# Mutating a minibinder against a nucleotidyl transferase domain protein

The target is a polymerase nucleotidyl transferase domain-containing protein from Actinomycetota.

Target sequence: MDLGSPVLDIAPAVRGALLQALARLEQPVTRRRLAAAAGVAPGNASAVIEELIRAGLVSETIAGRSSMVVLNRDHLAAGPVLALAGLRGELIRRLRERLSSWPELHGAWLFGSVARGDADGDSDVDLLIVADELQANALHERLSRLQADVRSWTGNDLQLVEHSPSSWRKLVRAENPLVDQVRLDGIALAGDAASLLERQR

Starting binder sequence: MSLEEKLKEIEKEFIEDIKELFEIYGEGFEGILEDFLEKGKSKEEFEEDVYNLVQNFDNNVKHAYLHYVFLKKKAIKEYEEEKR

Predicted starting complex, target first:
Amino acid sequence: MDLGSPVLDIAPAVRGALLQALARLEQPVTRRRLAAAAGVAPGNASAVIEELIRAGLVSETIAGRSSMVVLNRDHLAAGPVLALAGLRGELIRRLRERLSSWPELHGAWLFGSVARGDADGDSDVDLLIVADELQANALHERLSRLQADVRSWTGNDLQLVEHSPSSWRKLVRAENPLVDQVRLDGIALAGDAASLLERQR
Amino acid sequence: MSLEEKLKEIEKEFIEDIKELFEIYGEGFEGILEDFLEKGKSKEEFEEDVYNLVQNFDNNVKHAYLHYVFLKKKAIKEYEEEKR
């Protein structure tokens, strides 16, 4: 699964990029701004935008001298497009649901390319946990199950970084780049994530 | 403390981190083996659990090494800044 732009698994190239961008944009935009949001050159986008307008999946509105485009949410295909575009959010929701009841967890985050929003189909799902009793068989079994489930849901691997509270505090005090990465882009999944990121003296 | 002494201390910390990882994942393997032999886990479940444990060990060894490299670079940078 393209973890950053899941519409591309179904609608590849320019069309997939435009549909993914349209799903993220809640307001009408110019064609140029849509192409920029999709990461597509305006010349490559033009014909595909016209095709989507002809299909009725994109609405065009004239506001004064400006041509504005938006996803037509009344179209029968809009729901499926929005669902595909939202699969990263569904992954995050499932991870939060699974991790919410684990008694050993002090905190958990997504980090790396999925957390930044720049993942692709070859990206791993990077999970950081801070937990008690890292040696406990019950924790290893839950992690193994979660890894299997993420592989089943996405076709991508779950990569684990595991710390005890004490080893995590050592990284925070040293100002390890992983800590700064999690502060900047990390998505909190469980526990008291905010307190674990506080700077130490 | 001299740069040489700081670098030796950082190296000792890395060795301790690796020893801790061996203890954690060694005990994890003992638990997986016990579940297979005594609690009726299938061969397929056992093989999956071992595979995931080894992947987790490998990834955490990599991150311990990256921390070690970071600490060395930081110590060298601080030493060079004091020498200016």
């Amino acid at each position: 699964m393209d973890l950053g732009s899941p519409v591309l698994d179904i609608a590849p190239a320019v069309r997939g990029a435009l549909l993914q961008a349209l799903a993220r944009l809640e307001q009408p935009v110019t064609r140029r701004r849509l192409a920029a949001a999709a990461g597509v050159a305006p010349g490559n986008a033009s014909a595909v935008i016209e095709e989507l307008i002809r299909a009725g999946l994109v609405s065009e509105t004239i506001a004064g001298r400006s041509s504005m485009v938006v996803l037509n949410r009344d179209h029968l295909a809009a729901g499926p497009v929005l669902a595909l575009a939202g699969l990263r959010g569904e992954l995050i929701r499932r991870l939060r649901e699974r991790l919410s009841s684990w008694p050993e967890l002090h905190g958990a985050w997504l980090f790396g390319s999925v957390a930044r929003g720049d993942a692709d189909g070859d990206s791993d799902v990077d999970l950081l946990i801070v937990a008690d009793e890292l040696q406990a068989n019950a924790l290893h079994e839950r992690l193994s199950r979660l890894q299997a489930d993420v592989r089943s849901w996405t076709g991508n691997d779950l990569q684990l970084v595991e710390h005890s509270p004490s080893s995590w505090r050592k990284l925070v005090r040293a100002e390890n780049p992983l800590v700064d990465q999690v502060r900047l882009d990390g998505i909190a999944l469980a526990g008291d994530a905010a307190s674990l990121l506080e700077r130490q003296r | 403390m001299s740069l040489e002494e700081k670098l030796k201390e950082i190296e000792k910390e890395f060795i301790e981190d690796i020893k801790e990882l061996f203890e954690i994942y060694g005990e994890g393997f003992e638990g997986i083996l016990e579940d297979f032999l005594e609690k009726g886990k299938s061969k397929e479940e056992f093989e999956e659990d071992v595979y995931n444990l080894v992947q987790n060990f490998d990834n955490n060894v990599k991150h311990a090494y990256l921390h070690y490299v970071f600490l060395k670079k930081k110590a060298i940078k601080e030493y060079e800044e004091e020498k200016r």

All structures here are computed, and every outcome is a prediction from the modelled interface rather than a measurement.

1. Introducing Leu53Ser into the binder decreases its predicted affinity relative to the starting design, our initial baseline. Leu53, on the binder's second helix, rests against the target's His140. With serine, the binder can no longer be placed reliably on the target, probably because a small polar side chain cannot cover the histidine ring as leucine does. Leucine stays.

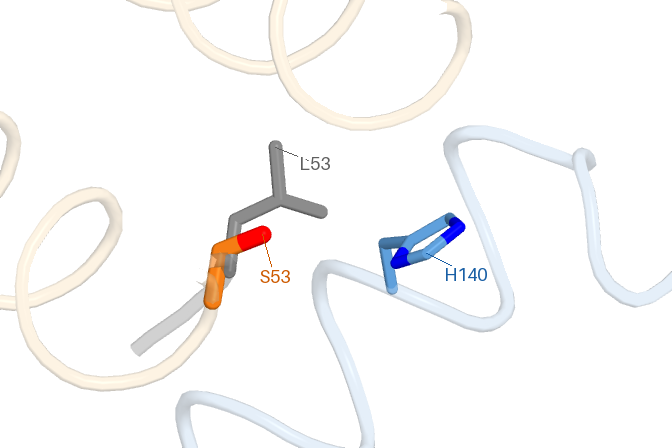
Leu53Ser beside target His140, with the old side chain in gray, the new one in orange and the target in blue. Each close-up shows one of several predicted models, with close polar atoms joined by dashes; some don't hold up in repeat predictions, and the text doesn't count them.

2. If I had to sum up the prediction for Tyr25His in a word, it'd be worse. From the first helix, Tyr25 lies against target His140 and hydrogen bonds to target Glu162. Histidine may be too short to do both jobs. The variant has no dependable binding mode, so tyrosine remains.

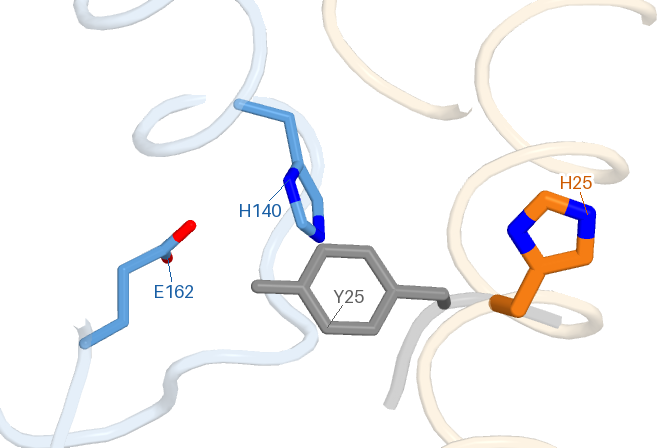
Tyr25His overlaid on the earlier pose, with target His140 and Glu162.

3. Against the target, the variant with Glu13Asn and Lys74Ile is predicted to perform worse than the baseline. Glu13, in the first helix, only grazes target Lys170, while Lys74, in the second, hydrogen bonds to the backbone of target Ala174. An isoleucine side chain cannot make that bond, though either mutation could be behind the now uncertain placement. Both are dropped.

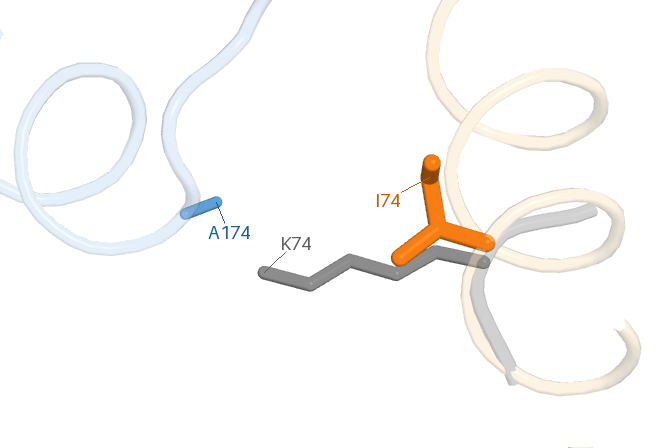
Lys74Ile overlaid on the earlier pose, with target Ala174.

4. For Asn60Lys, predicted binding is lower. Asn60, midway along the second helix, hydrogen bonds to the backbone of Glu162 in a target strand. A short amide suits exposed backbone because it can both donate and accept, whereas lysine is longer and only donates. That may be why no convincing complex forms, and Asn60 stays.

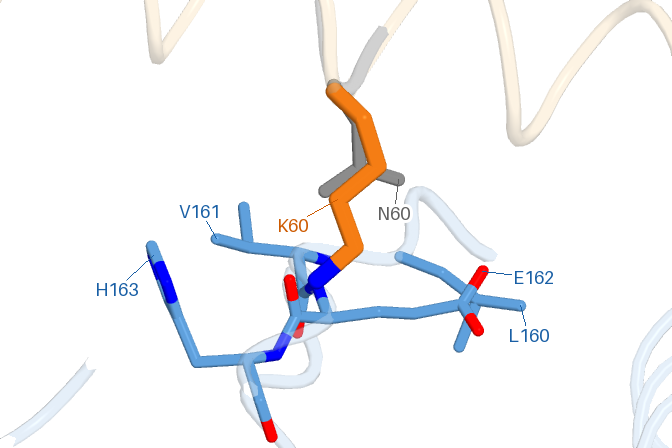
Asn60Lys overlaid on the earlier pose, with target Leu160, Val161, Glu162 and His163.

5. Introducing Glu13Tyr and Asn60Ile decreases the computed affinity. Tyrosine puts a bulky ring where glutamate brushes target Lys170, and isoleucine removes the amide that bonds to the target's Glu162 backbone. The binder's position becomes doubtful. Trial 4 makes me suspect position 60, but the effects are not separated, and neither mutation is kept.

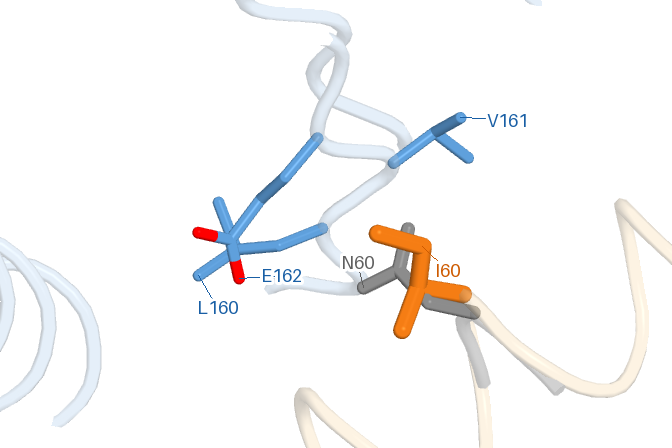
Asn60Ile overlaid on the earlier pose, with target Leu160, Val161 and Glu162.

6. In a word, the prediction for Asn52Thr is worse. Asn52, on the second helix, hydrogen bonds to both the backbone and side chain of target Ser144, nestling against it and target Gln147. Threonine probably lacks the reach to make both bonds. The variant finds no clear seat on the target and is discarded.

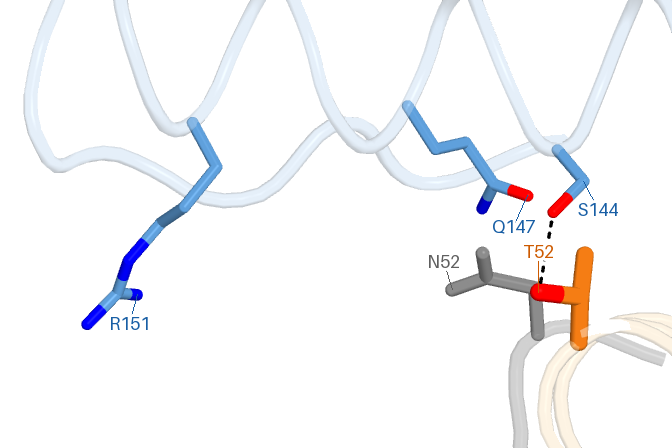
Asn52Thr with target Ser144, Gln147 and Arg151.

7. The His67Asn variant is predicted to perform far better than the baseline. His67, on the second helix, leans on target Leu171 and hydrogen bonds to Asn176 in a target loop. Asparagine keeps the bond but gives up Leu171, and binder Asn52 loses its packing against target Ser144. Those losses don't explain the gain, though the smaller amide may fit the loop more comfortably. This becomes the baseline.

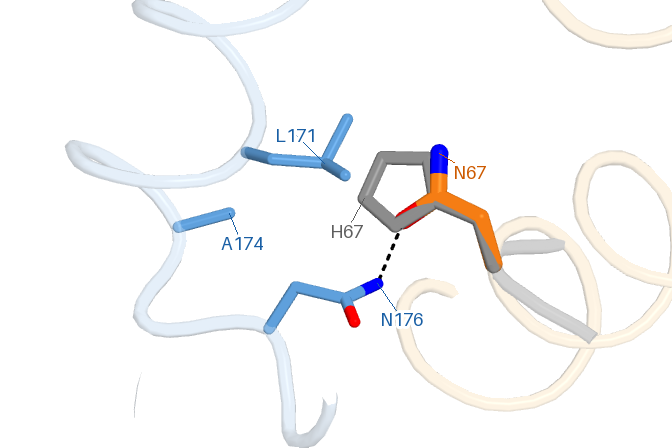
His67Asn with target Leu171, Ala174 and Asn176.

8. For Tyr25Lys with Asn60Lys, modelled binding is much lower. In the baseline, Tyr25 links target His140 and Glu162, and Asn60 now bonds to the target backbone at both Leu160 and Glu162. Lysines might look attractive near a glutamate, but charge seems a poor substitute for the ring and the amide. No reliable complex emerges, and both are dropped.

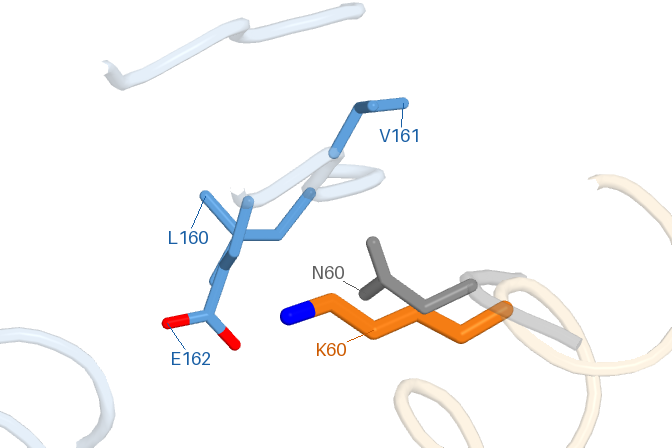
Asn60Lys overlaid on the earlier pose, with target Leu160, Val161 and Glu162.

9. Introducing Glu45Asp and Asn67Tyr sharply decreases predicted affinity. Glu45, early in the second helix, forms a salt bridge with target Arg145, and Asn67 bonds to target Asn176. Aspartate may fall short of the arginine, and tyrosine may crowd the loop, but the variant's placement is too uncertain to tell. The baseline stands.

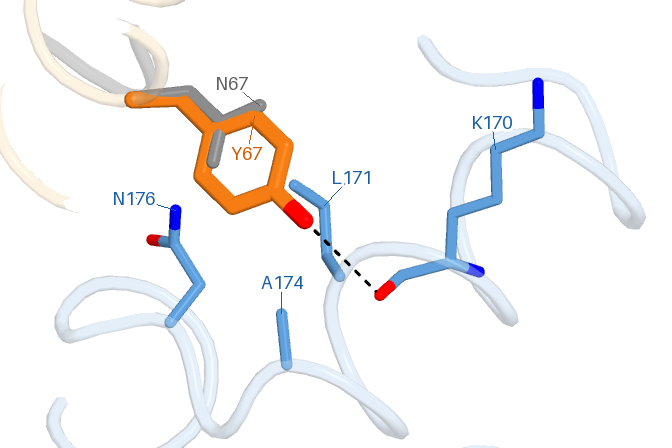
Asn67Tyr with target Lys170, Leu171, Ala174 and Asn176.

10. My one word for the computed effect of Lys73Glu is better. Neither lysine nor glutamate at this second-helix position makes a consistent contact with the target, so the contacts don't explain it. The charge reversal might act at a distance or within the binder itself. Glu73 joins Asn67 in the baseline.

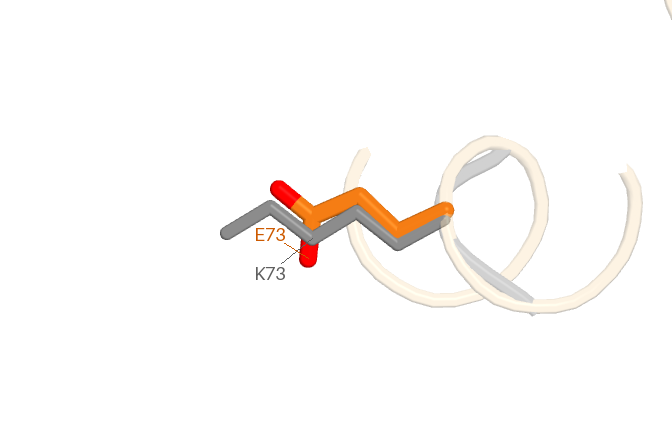
Lys73Glu, with no target residue near enough to be drawn.

11. The variant with Leu53Ala and Phe70Ala is expected to perform far worse than the baseline. Leu53 only skims target His140 at this stage, but Phe70, further along the same helix, spreads across target Ala174, Glu175, Asn176 and Pro177. Two alanines offer much less nonpolar surface, which plausibly explains the loss of a defined binding mode. I can't divide the blame, and neither is kept.

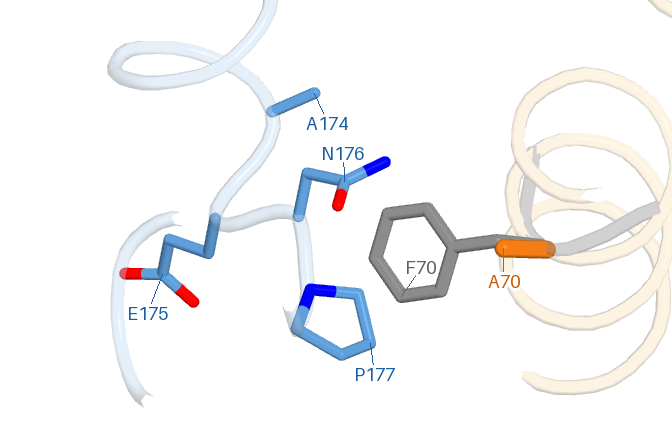
Phe70Ala overlaid on the earlier pose, with target Ala174 through Pro177.

12. For Ile24Thr, predicted binding is lower. Ile24, on the first helix, sits against the target's loop residues Leu134 and Gln135, and its backbone hydrogen bonds to target His140. Threonine preserves all of this, so the contacts alone give no reason. My guess is that a smaller, more polar side chain covers Leu134 less well. Isoleucine stays.

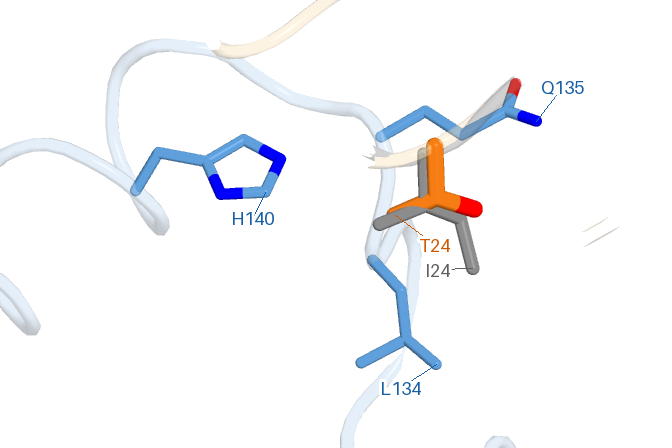
Ile24Thr with target Leu134, Gln135 and His140.

13. Introducing Ile24Arg leaves predicted affinity about unchanged. Arginine still lies against target Leu134 and Gln135, perhaps because its long aliphatic stem supplies surface that threonine lacks. The backbone bond to target His140 disappears, as does the contact between binder Glu27 and target Gln135. With no net gain, the baseline keeps Ile24.

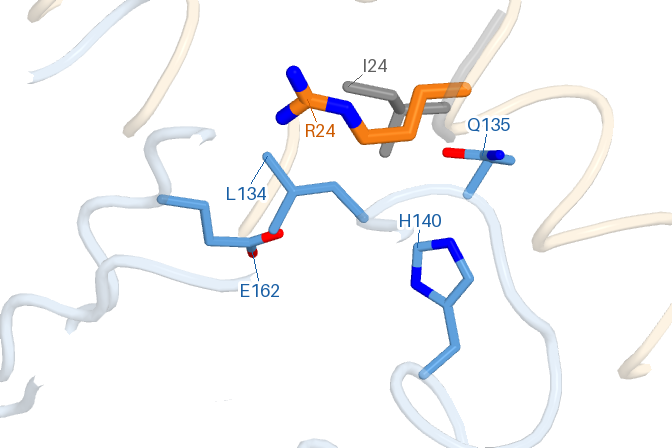
Ile24Arg with target Leu134, Gln135, His140 and Glu162.

14. Summed up briefly, the prediction for Gly31Leu with Leu53Ile is far worse. Gly31, on the first helix, hardly reaches target Asn137, whereas leucine presses against target Asn137, His140 and Glu141. Meanwhile, position 53 loses its light touch on His140, and binder Tyr25 stops packing there too. Leu31 may intrude on that arrangement, or the branched Ile53 may fit poorly. Despite the added contacts, the pair is rejected.

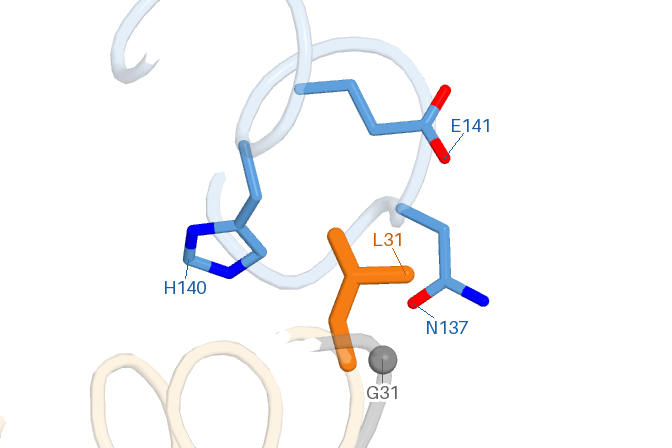
Gly31Leu with target Asn137, His140 and Glu141.

15. Against the target, the variant with Glu23Ser and Gln55Met is predicted to perform better than the baseline. Position 23, on the first helix, has no lasting target contact before or after. Gln55, on the second, has none either, but methionine lies across target Asp157 and Gln159. That added packing is the likelier cause, although the trial doesn't isolate it. Both mutations are carried forward, even though binder Lys41 now sits near the similarly charged target Arg145.

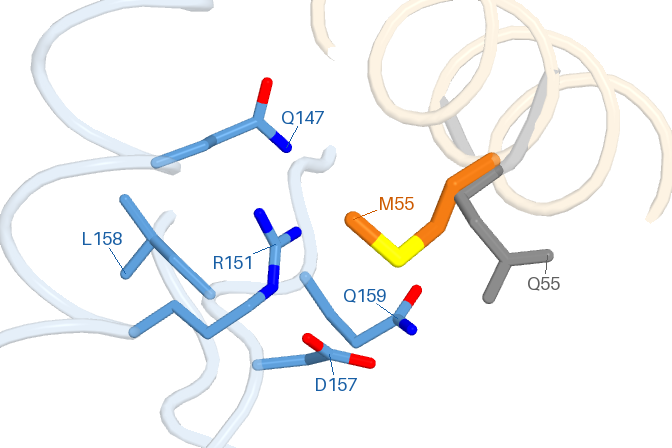
Gln55Met with target Gln147, Arg151, Asp157, Leu158 and Gln159.

16. For Phe70Ile, computed binding is much lower. Phenylalanine covers the target from Ala174 to Pro177, and with isoleucine the binder has no trustworthy position. Since this mutation comes alone, it suggests that hydrophobicity is not enough and that the broad, flat ring matters. Phe70 stays.

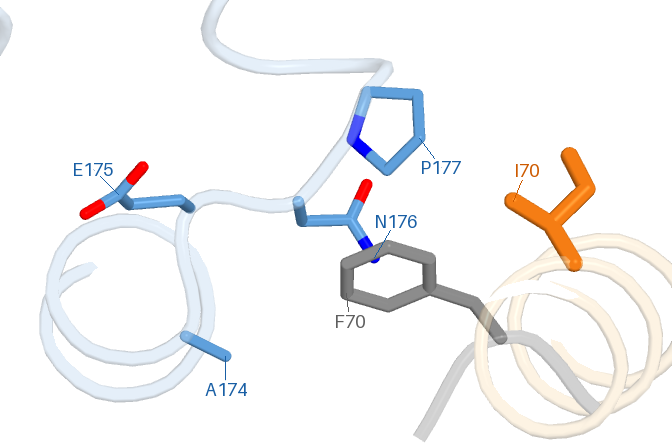
Phe70Ile with target Ala174, Glu175, Asn176 and Pro177.

17. Introducing Glu13Asp leaves modelled affinity essentially unchanged. The shorter acid loses the glancing contact with target Lys170, and the salt bridge between binder Lys41 and target Glu141 also goes. Neither seems to contribute much here, and the baseline retains Glu13.

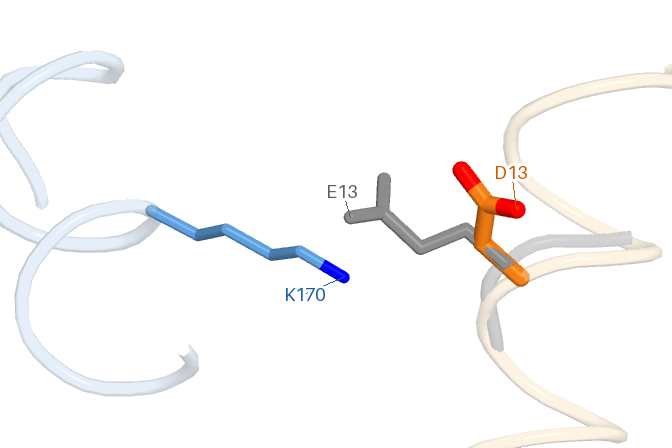
Glu13Asp with target Lys170.

The best design is the baseline from trial 15, carrying Glu23Ser, Gln55Met, His67Asn and Lys73Glu. It is predicted to bind far better than the starting design, and its interface is modelled with confidence.

Final sequence: MSLEEKLKEIEKEFIEDIKELFSIYGEGFEGILEDFLEKGKSKEEFEEDVYNLVMNFDNNVKHAYLNYVFLKEKAIKEYEEEKR

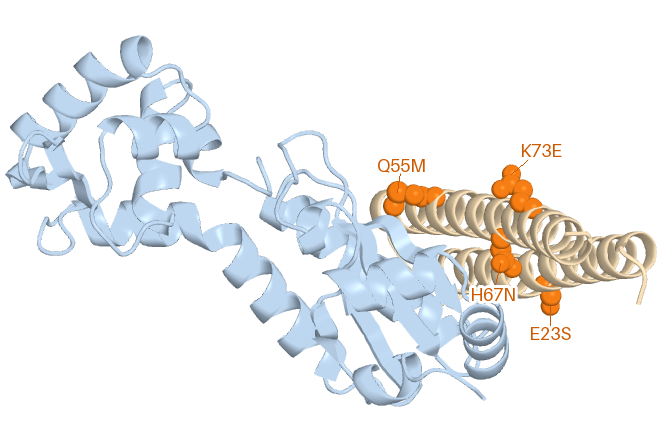
The final complex, with the target in pale blue, the binder in pale orange and the mutated side chains as orange spheres.

The predictions favor a binder whose second helix presents short amides to the target: Asn52 to Ser144, Asn60 to the strand backbone at Leu160 and Glu162, and Asn67 to Asn176. Binder Asn56 and Asn59 add hydrogen bonds, and Glu48 and Asp49 pair with target Arg145, though these four are untested.

Around that polar core, they favor well-shaped packing groups: an aromatic ring at binder position 70 over target Ala174 to Pro177, Tyr25 and Leu53 against target His140, and a substantial aliphatic surface at position 24 beside target Leu134. Met55, lying on target Asp157 and Gln159, is favored together with Ser23, and glutamate is preferred to lysine at position 73 without any steady contact.

They argue against lysine at binder position 60, threonine at 24 or 52, serine at 53, histidine at 25 or 67, and isoleucine at 70. Leucine at 31 and tyrosine at 67 also look risky, although each is seen only alongside another mutation.